The nanobody studied here covers a surface formed by two helical stretches and their adjoining loops on NIF3, an NGG1p interacting factor from an Alphaproteobacteria bacterium. The patch mixes polar side chains with alanines and prolines.

Target sequence: MSKWLDSYRVTIFVPLDALEDFILTVSPHIPAFLGTYDHVCWWSENGIEQSRKVKDGVIKRVPCARFECSLPYDEKKVTAFIETAVKPAHPWEEPVIVIQETKNLSPA

Starting nanobody sequence: QVQLVESGGGLVQVGGSLRLSCVVSGSIFEAAIAGWYRQAPGKRREMVADIFKNGFTVYAGSVKGRFTISRDNAKKTSYLQMNNVKPEDTGVYYCRLVYKKVYWGQGTQVTVSS

Predicted starting complex, target first:
């Protein structure tokens, strides 16, 4: 019987040329939360991230993956994941990281 | 310029112990993820252990309880203590450092003999 679990969904935009190294670095830190599997993450590689530095005036477009995982509903664990794994593994100084409160359906 | 220099590899008997060291030149060590990976012939390079800047560690299931990763930020060095080694631990061990990109050492051979 399935259970509804409180969770955090973490979304990170990752340049395609850094994607494989990023996945290899951060996925071991995704615990067995949704059942008996750890390393559970997913991504799509068909995105573009657009930005401009405020003072620079040049629009830049970077092919990016939308990388996602679910983590337990524990702000300290999510903060540690972001600060100790995601940020060091990410090539940008200011990566886009979105955290959402979610419910996951767990196989009992 | 970041350079990673491994040492401590060699021959070790089954059930024995070996300690690998990786000295990092450059200022990024304290902010980086330090790790050890290994590769047996004909296999993909696989994670053995990672240690994060806050001291958290992650181990491959096959080495948990036998290997210990540690770091000394003052010496810019990571260590892999290998205890109770098994034949499947044979391979080339690579120091790995991650900060904005991935840095690899040249690798050091570990051979477990009976």
């Amino acid at each position: 019987m399935s259970k509804w679990l409180d969770s955090y969904r973490v979304t990170i935009f990752v340049p395609l040329d850094a994607l494989e190294d990023f996945i290899l670095t951060v996925s071991p830190h995704i615990p067995a939360f949704l059942g008996t599997y750890d390393h559970v993450c997913w991504w799509s590689e068909n995105g573009i991230e657009q930005s401009r530095k405020v003072k620079d005036g040049v629009i830049k477009r970077v092919p990016c993956a939308r990388f996602e995982c679910s983590l337990p509903y524990d702000e300290k664990k999510v903060t540690a994941f972001i600060e100790t794994a995601v940020k060091p593994a990410h090539p940008w100084e200011e990566p886009v990281i979105v955290i959402q409160e979610t419910k996951n359906l767990s196989p009992a | 310029q970041v350079q990673l220099v491994e040492s401590g590899g060699g021959l070790v008997q089954v059930g024995g112990s070996l300690r690998l060291s990786c000295v990092v030149s450059g200022s990024i060590f304290e902010a980086a993820i330090a790790g050890w990976y290994r590769q047996a012939p004909g296999k993909r390079r696989e994670m053995v252990a990672d240690i994060f800047k806050n001291g958290f560690t992650v181990y491959a299931g096959s080495v948990k309880g036998r290997f210990t990763i540690s770091r000394d930020n003052a010496k810019k060095t990571s260590y892999l203590q290998m205890n109770n080694v098994k034949p499947e631990d044979t391979g080339v061990y690579y120091c790995r450092l991650v900060y904005k990109k991935v840095y690899w050492g040249q690798g050091t051979q570990v051979t477990v003999s009976s």

On the target, the helices contribute Asp21, Leu24, Thr25, Ala80, Thr84, Ala85, Lys87, Pro88 and Ala89, and the loops contribute Pro28, His29 and His90 through Glu93. Numbering runs sequentially along each chain rather than following an antibody scheme. All structures here are computed, and every outcome is judged from those models rather than measured. Each candidate carries substitutions in the nanobody and is compared with the baseline, the best design up to that point. The first baseline is the starting sequence, which cannot be placed reliably on the target.

## Candidate 1: Ile33→Leu

Ile33→Leu, in CDR1, is predicted to diminish binding. Leucine keeps the size and hydrophobicity of isoleucine but moves the branch away from the backbone. Neither design docks convincingly, so no contacts explain the difference, and the baseline stands.

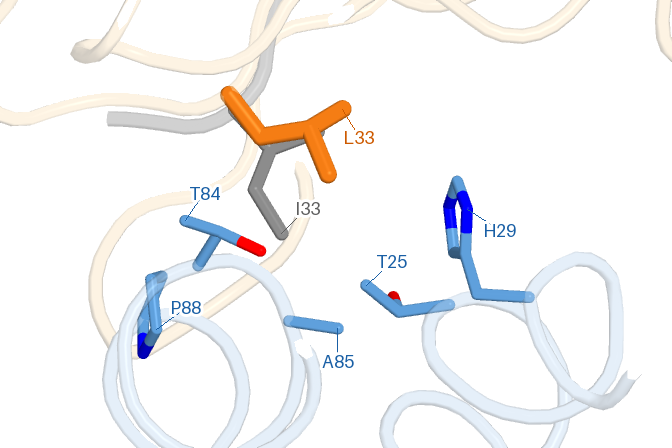
Ile33→Leu near target Thr25, Ala85 and Pro88, with the old side chain gray, the new one orange and target residues blue. These views use one predicted model apiece and draw its polar contacts as dashes; the discussion ignores those that don't recur across predictions.

## Candidate 2: Ile33→Asp and Phe56→Arg

Together, Ile33→Asp in CDR1 and Phe56→Arg in CDR2 diminish predicted binding. Both exchange a hydrophobic side chain for a charged one, which is costly to bury. Placement remains uncertain and the effects cannot be separated. Neither substitution is kept.

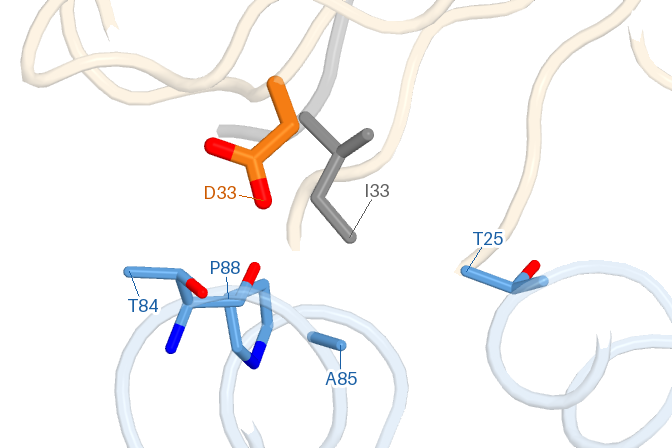
Ile33→Asp with target Thr25, Thr84, Ala85 and Pro88.

## Candidate 3: Phe56→Ser

Phe56→Ser is predicted to boost binding, and this candidate becomes the baseline. The nanobody now adopts a well-defined position, although Ser56 itself makes no consistent contact with the target. The benefit is presumably indirect: removing the aromatic ring may let CDR2 settle against the surface.

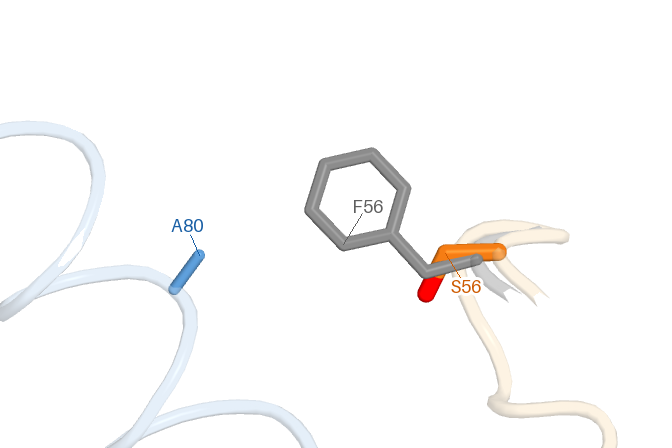
Phe56→Ser with target Ala80.

## Candidate 4: Phe52→Gln and Val102→His

Pairing Phe52→Gln in CDR2 with Val102→His in CDR3 leaves predicted binding essentially unchanged. Phe52 rests against target His29, Thr84 and Ala85, whereas glutamine hydrogen-bonds to His29 and Thr84 and loses Ala85. His102 preserves the valine's contact with target Asp21 and adds hydrogen bonds to that residue's backbone and to Thr25. The new bonds may only repay the cost of taking polar groups out of water, or the substitutions may offset each other. The baseline is retained.

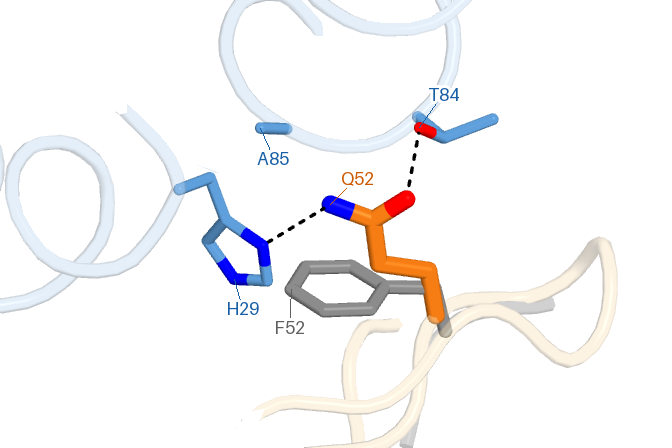
Phe52→Gln with target His29, Thr84 and Ala85.

## Candidate 5: Val102→Ile

Val102→Ile is expected to diminish binding and is discarded. Valine lies against target Asp21, but with one more carbon the nanobody loses its defined placement. Since the larger histidine was accommodated in candidate 4, shape or polarity may matter more here than size alone.

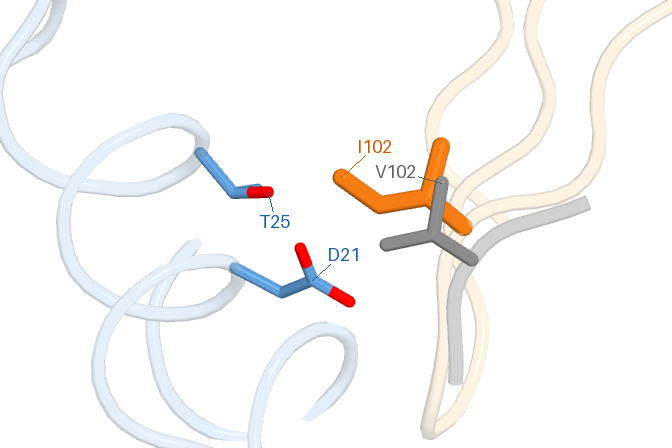
Val102→Ile with target Asp21 and Thr25.

## Candidate 6: Lys100→Leu and Val102→Arg

Predicted binding diminishes sharply with the CDR3 substitutions Lys100→Leu and Val102→Arg. In the baseline, Lys100 hydrogen-bonds to the backbone of target Lys87, His90 and Trp92, lies along Pro91, and forms a main-chain hydrogen bond with Pro88. Leucine cannot supply the side-chain bonds, a plausible reason that the candidate no longer docks reliably, although arginine beside target Asp21 may share the blame. Both are dropped.

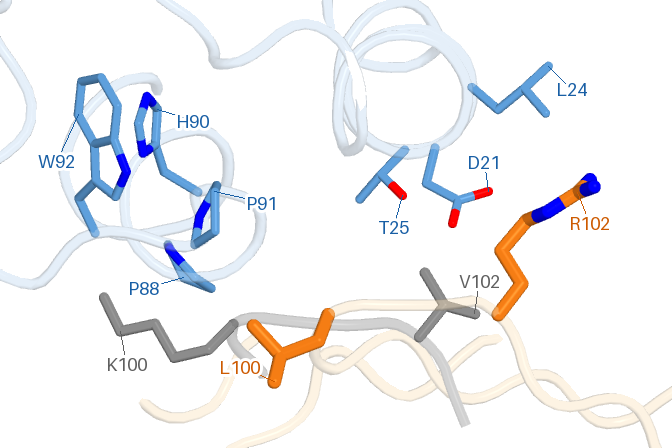
Lys100→Leu and Val102→Arg with target Asp21, Thr25, Pro88, His90, Pro91 and Trp92.

## Candidate 7: Lys100→Asp

On its own, Lys100→Asp is predicted to diminish binding greatly, so lysine stays. No dependable complex emerges. The lysine's ammonium group appears to suit the backbone carbonyls of target Lys87, His90 and Trp92, whereas aspartate is shorter, negatively charged and unable to donate hydrogen bonds to them.

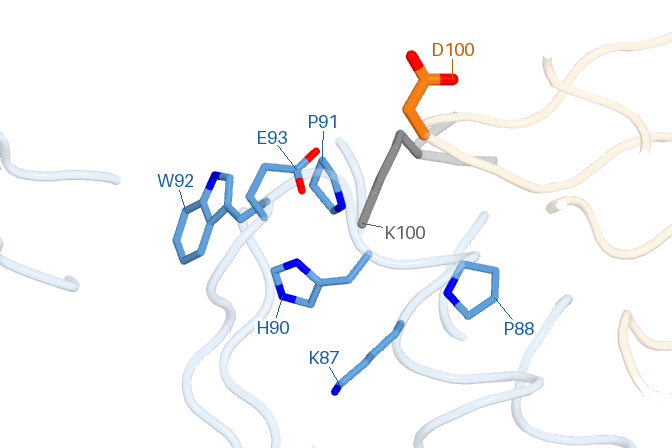
Lys100→Asp, laid onto the earlier design's pose, with target Lys87, His90, Pro91 and Trp92.

## Candidate 8: Arg96→His and Lys100→Tyr

Combining Arg96→His with Lys100→Tyr, both in CDR3, greatly diminishes modelled binding. Arg96 normally hydrogen-bonds to target Thr25, which the shorter histidine may not reach. Tyrosine's rigid ring and hydroxyl seem a poor replacement for the flexible, charged lysine. The candidate has no reliable placement to show which matters more, and it is set aside.

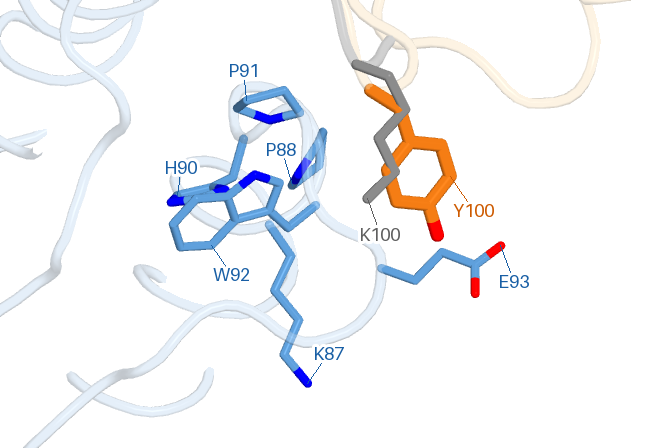
Lys100→Tyr with target Lys87, His90, Pro91 and Trp92.

## Candidate 9: Tyr99→Leu

Tyr99→Leu, in CDR3, makes no appreciable difference to predicted binding. Tyrosine only grazes target Pro88, while leucine sits against it more fully. Either nonpolar surface apparently suffices beside the proline ring, and the baseline keeps its tyrosine.

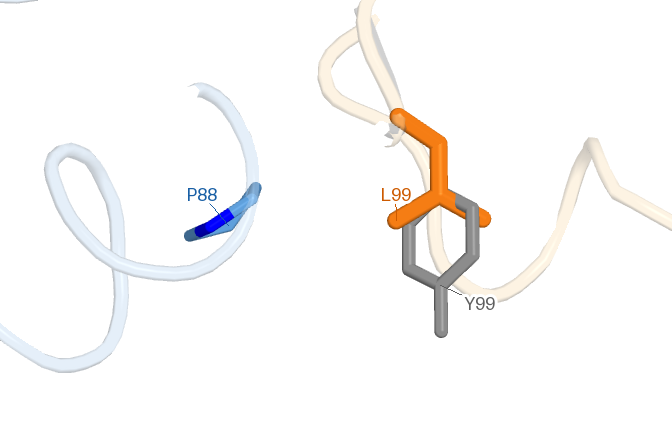
Tyr99→Leu with target Pro88.

## Candidate 10: Arg96→Tyr and Lys100→Glu

Arg96→Tyr with Lys100→Glu is predicted to diminish binding severely. The side chains that bond to target Thr25 and to the backbone around His90 are both replaced, and docking becomes uncertain. Glutamate reaches farther than aspartate but presumably meets the same electrostatic mismatch, while the tyrosine's share is unknown. Neither is carried forward.

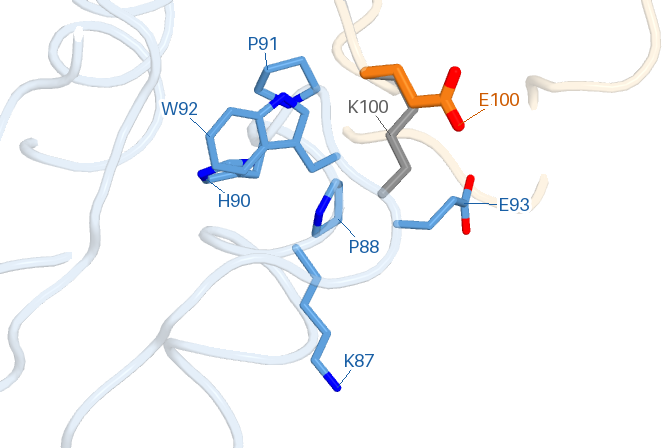
Lys100→Glu, laid onto the earlier design's pose, with target Lys87, His90, Pro91 and Trp92.

## Candidate 11: Phe52→Asn and Val98→Asn

Expected binding diminishes when Phe52→Asn is joined by Val98→Asn in CDR3. Phe52 covers target His29, Thr84 and Ala85, and Val98 fits against Thr25 and Ala89. The candidate has no settled position. Because polar glutamine was tolerated at position 52 in candidate 4, the loss of valine's nonpolar contact is a reasonable suspect, though it is not isolated. The baseline is unchanged.

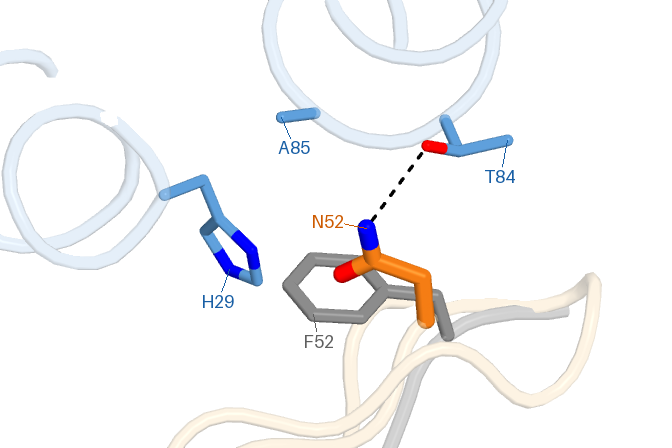
Phe52→Asn with target His29, Thr84 and Ala85.

## Candidate 12: Ile33→Leu and Phe52→Tyr

Ile33→Leu and Phe52→Tyr together produce a large predicted loss of binding and are rejected. In the baseline, Ile33 nestles against target Ala85 and Pro88, and Phe52 also touches Ala85. Altered branching and an added hydroxyl could crowd this shared patch, but the model is too uncertain to confirm it. Leu33 was already unfavorable alone in the starting design.

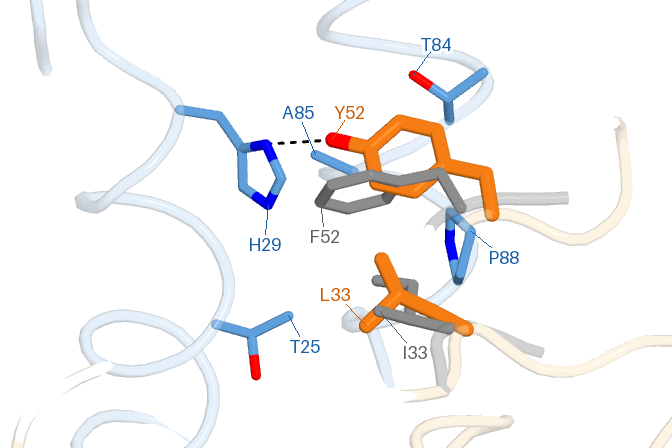
Ile33→Leu and Phe52→Tyr with target His29, Thr84, Ala85 and Pro88.

## Candidate 13: Val58→Ile

With Val58→Ile in CDR2, predicted binding holds roughly steady. Valine touches target Pro28 and His29, while isoleucine retains only Pro28. Extra hydrophobic bulk seems to offer nothing here, and the baseline stays as it is.

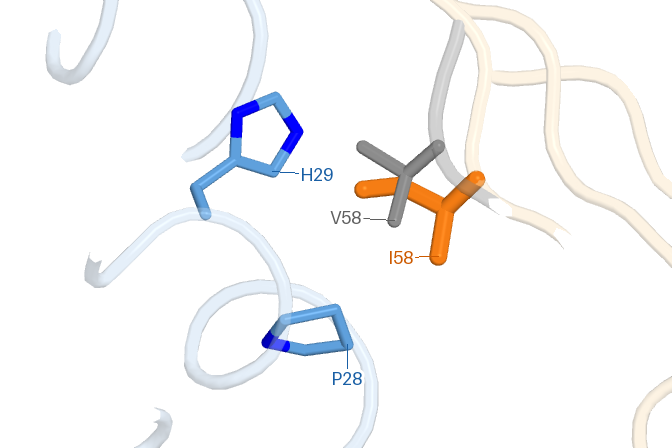
Val58→Ile with target Pro28 and His29.

## Candidate 14: Arg96→His

Arg96→His alone is predicted to diminish binding and is not adopted. The nanobody loses its defined placement, which suggests that arginine's reach and its hydrogen bond to target Thr25 help position CDR3. The predicted loss is smaller than in candidate 8, implying that Lys100→Tyr added to the damage there.

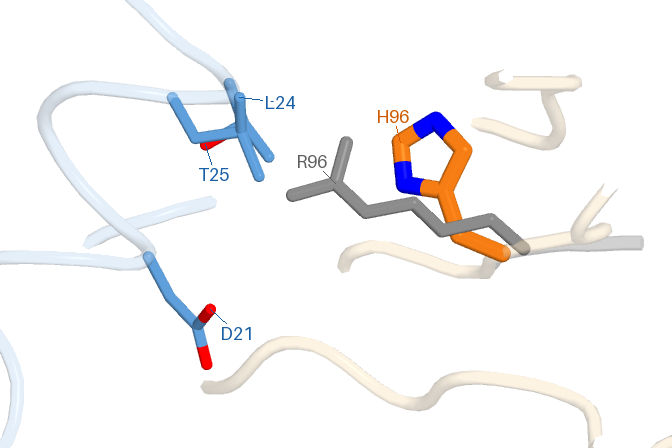
Arg96→His with target Asp21, Leu24 and Thr25.

## Candidate 15: Phe52→Ser and Val58→Ala

Phe52→Ser and Val58→Ala strongly boost predicted binding, giving a new baseline. Of the phenylalanine's target partners, serine keeps only Thr84, and Ala58 still meets Pro28. Both positions give up target His29, which now forms a hydrogen bond with the nanobody's Asp50 in CDR2. The smaller side chains may make room for this polar pairing, although neither can be credited individually.

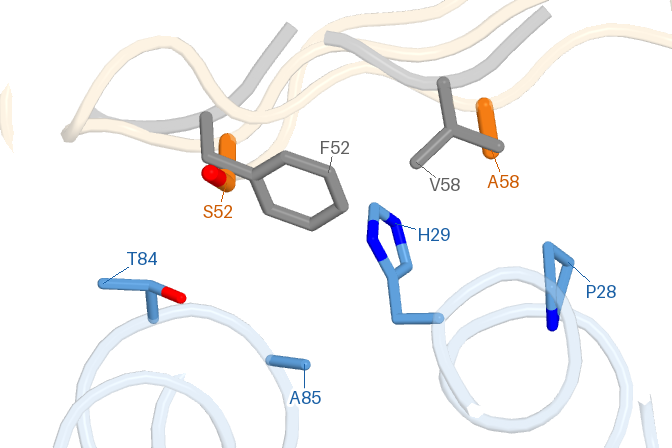
Phe52→Ser and Val58→Ala with target Pro28, His29, Thr84 and Ala85.

## Candidate 16: Ile33→Tyr and Tyr99→Pro

Modelled binding diminishes steeply with Ile33→Tyr and Tyr99→Pro. Both original residues now lie against target Pro88, and Ile33 also meets Ala85. Tyrosine may be too large for the isoleucine's niche, while proline could distort the backbone next to Lys100. With no trustworthy placement, either explanation remains possible, and both substitutions are dropped.

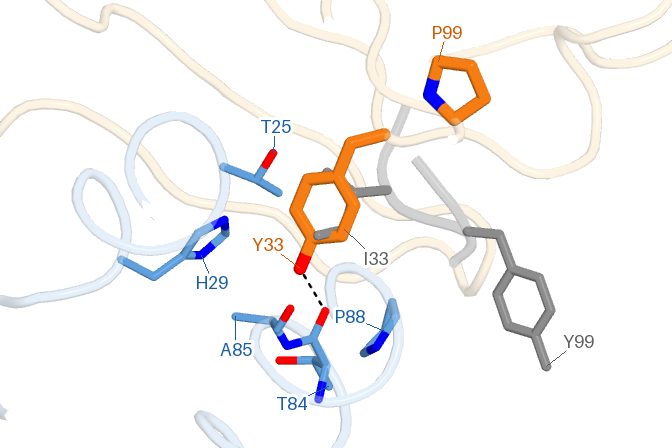
Ile33→Tyr and Tyr99→Pro with target Thr25, Ala85 and Pro88.

## Candidate 17: Asp50→Glu

Asp50→Glu is predicted to diminish binding substantially, so aspartate remains. Both side chains hydrogen-bond to target His29, and the contacts therefore do not explain the result. The extra methylene may strain the geometry or push the surfaces apart, even though the charge and the bond are preserved.

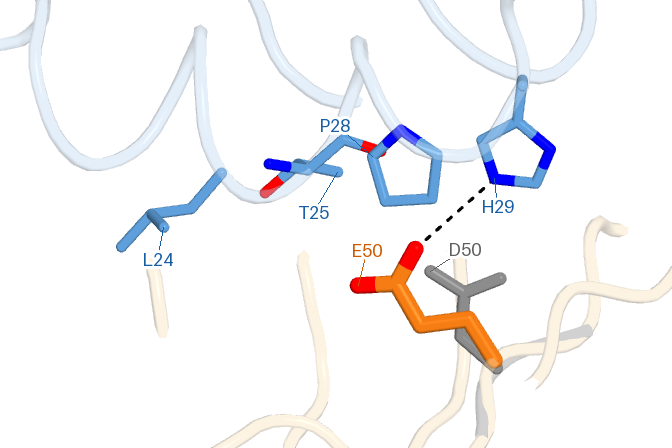
Asp50→Glu with target Leu24, Thr25, Pro28 and His29.

## Candidate 18: Ser52→Leu and Lys53→Ser

The CDR2 pair Ser52→Leu and Lys53→Ser gives a large boost to predicted binding and becomes the baseline. Serine at position 52 reaches only target Thr84, while leucine also covers His29 and Ala85. At position 53, the lysine's contact with Thr84 fades to a light touch. Leucine may restore the coverage of phenylalanine without its broad ring, but removing the lysine could also contribute.

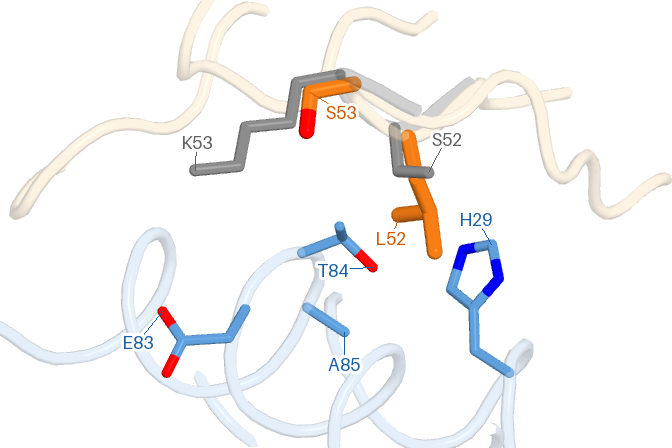
Ser52→Leu and Lys53→Ser with target His29, Glu83, Thr84 and Ala85.

## Candidate 19: Ser53→Gly and Arg96→Leu

Ser53→Gly with Arg96→Leu diminishes predicted binding, and neither is kept. Glycine brushes target Thr84 much as serine does, whereas leucine loses the arginine's hydrogen bond to Thr25 and finds no lasting contact in its place. That loss is the likelier cause, consistent with candidate 14, although glycine could also loosen CDR2.

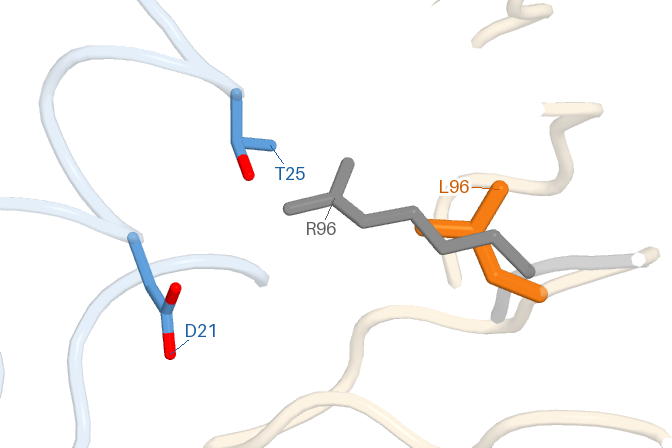
Arg96→Leu with target Asp21 and Thr25.

## What the predictions favor

The best design overall is candidate 18, which carries Phe52→Leu, Lys53→Ser, Phe56→Ser and Val58→Ala relative to the start. Its interface is modelled with confidence, and it is predicted to bind far better than the starting nanobody.

Final nanobody sequence: QVQLVESGGGLVQVGGSLRLSCVVSGSIFEAAIAGWYRQAPGKRREMVADILSNGSTAYAGSVKGRFTISRDNAKKTSYLQMNNVKPEDTGVYYCRLVYKKVYWGQGTQVTVSS

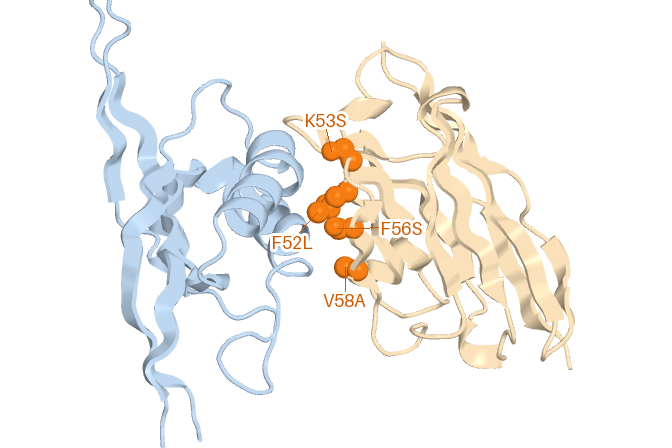
The final complex, with the target pale blue, the nanobody pale orange and side chains that differ from the start as orange spheres.

In CDR3, the predictions favor long, positively charged hydrogen-bond donors at positions 96 and 100. Arg96 reaches target Thr25, while Lys100 bonds to the backbone of target Lys87, Pro88 and Trp92 and rests on Pro91. Nonpolar contacts surround them: the nanobody's Ile33 meets Ala85 and Pro88, Val98 meets Thr25 and Ala89, and Val102 meets Asp21. Position 99 accepts tyrosine or leucine against target Pro88.

In CDR2, the favored arrangement has a short acidic Asp50 bonded to target His29 and a medium-sized aliphatic Leu52 spanning His29, Thr84 and Ala85. Small residues occupy positions 53, 56 and 58, though only Ser56 is shown to help on its own. The nanobody's Asn54 touches target Thr84, and framework Met47 joins Ala58 against target Pro28.

The predictions argue against replacing Lys100, especially with an acid, against shortening Arg96, and against restoring phenylalanine at position 56. Even the conservative substitutions Ile33→Leu, Asp50→Glu and Val102→Ile are disfavored. This surface appears to reward close-fitting side chains and well-placed hydrogen bonds more than added bulk or additional contacts.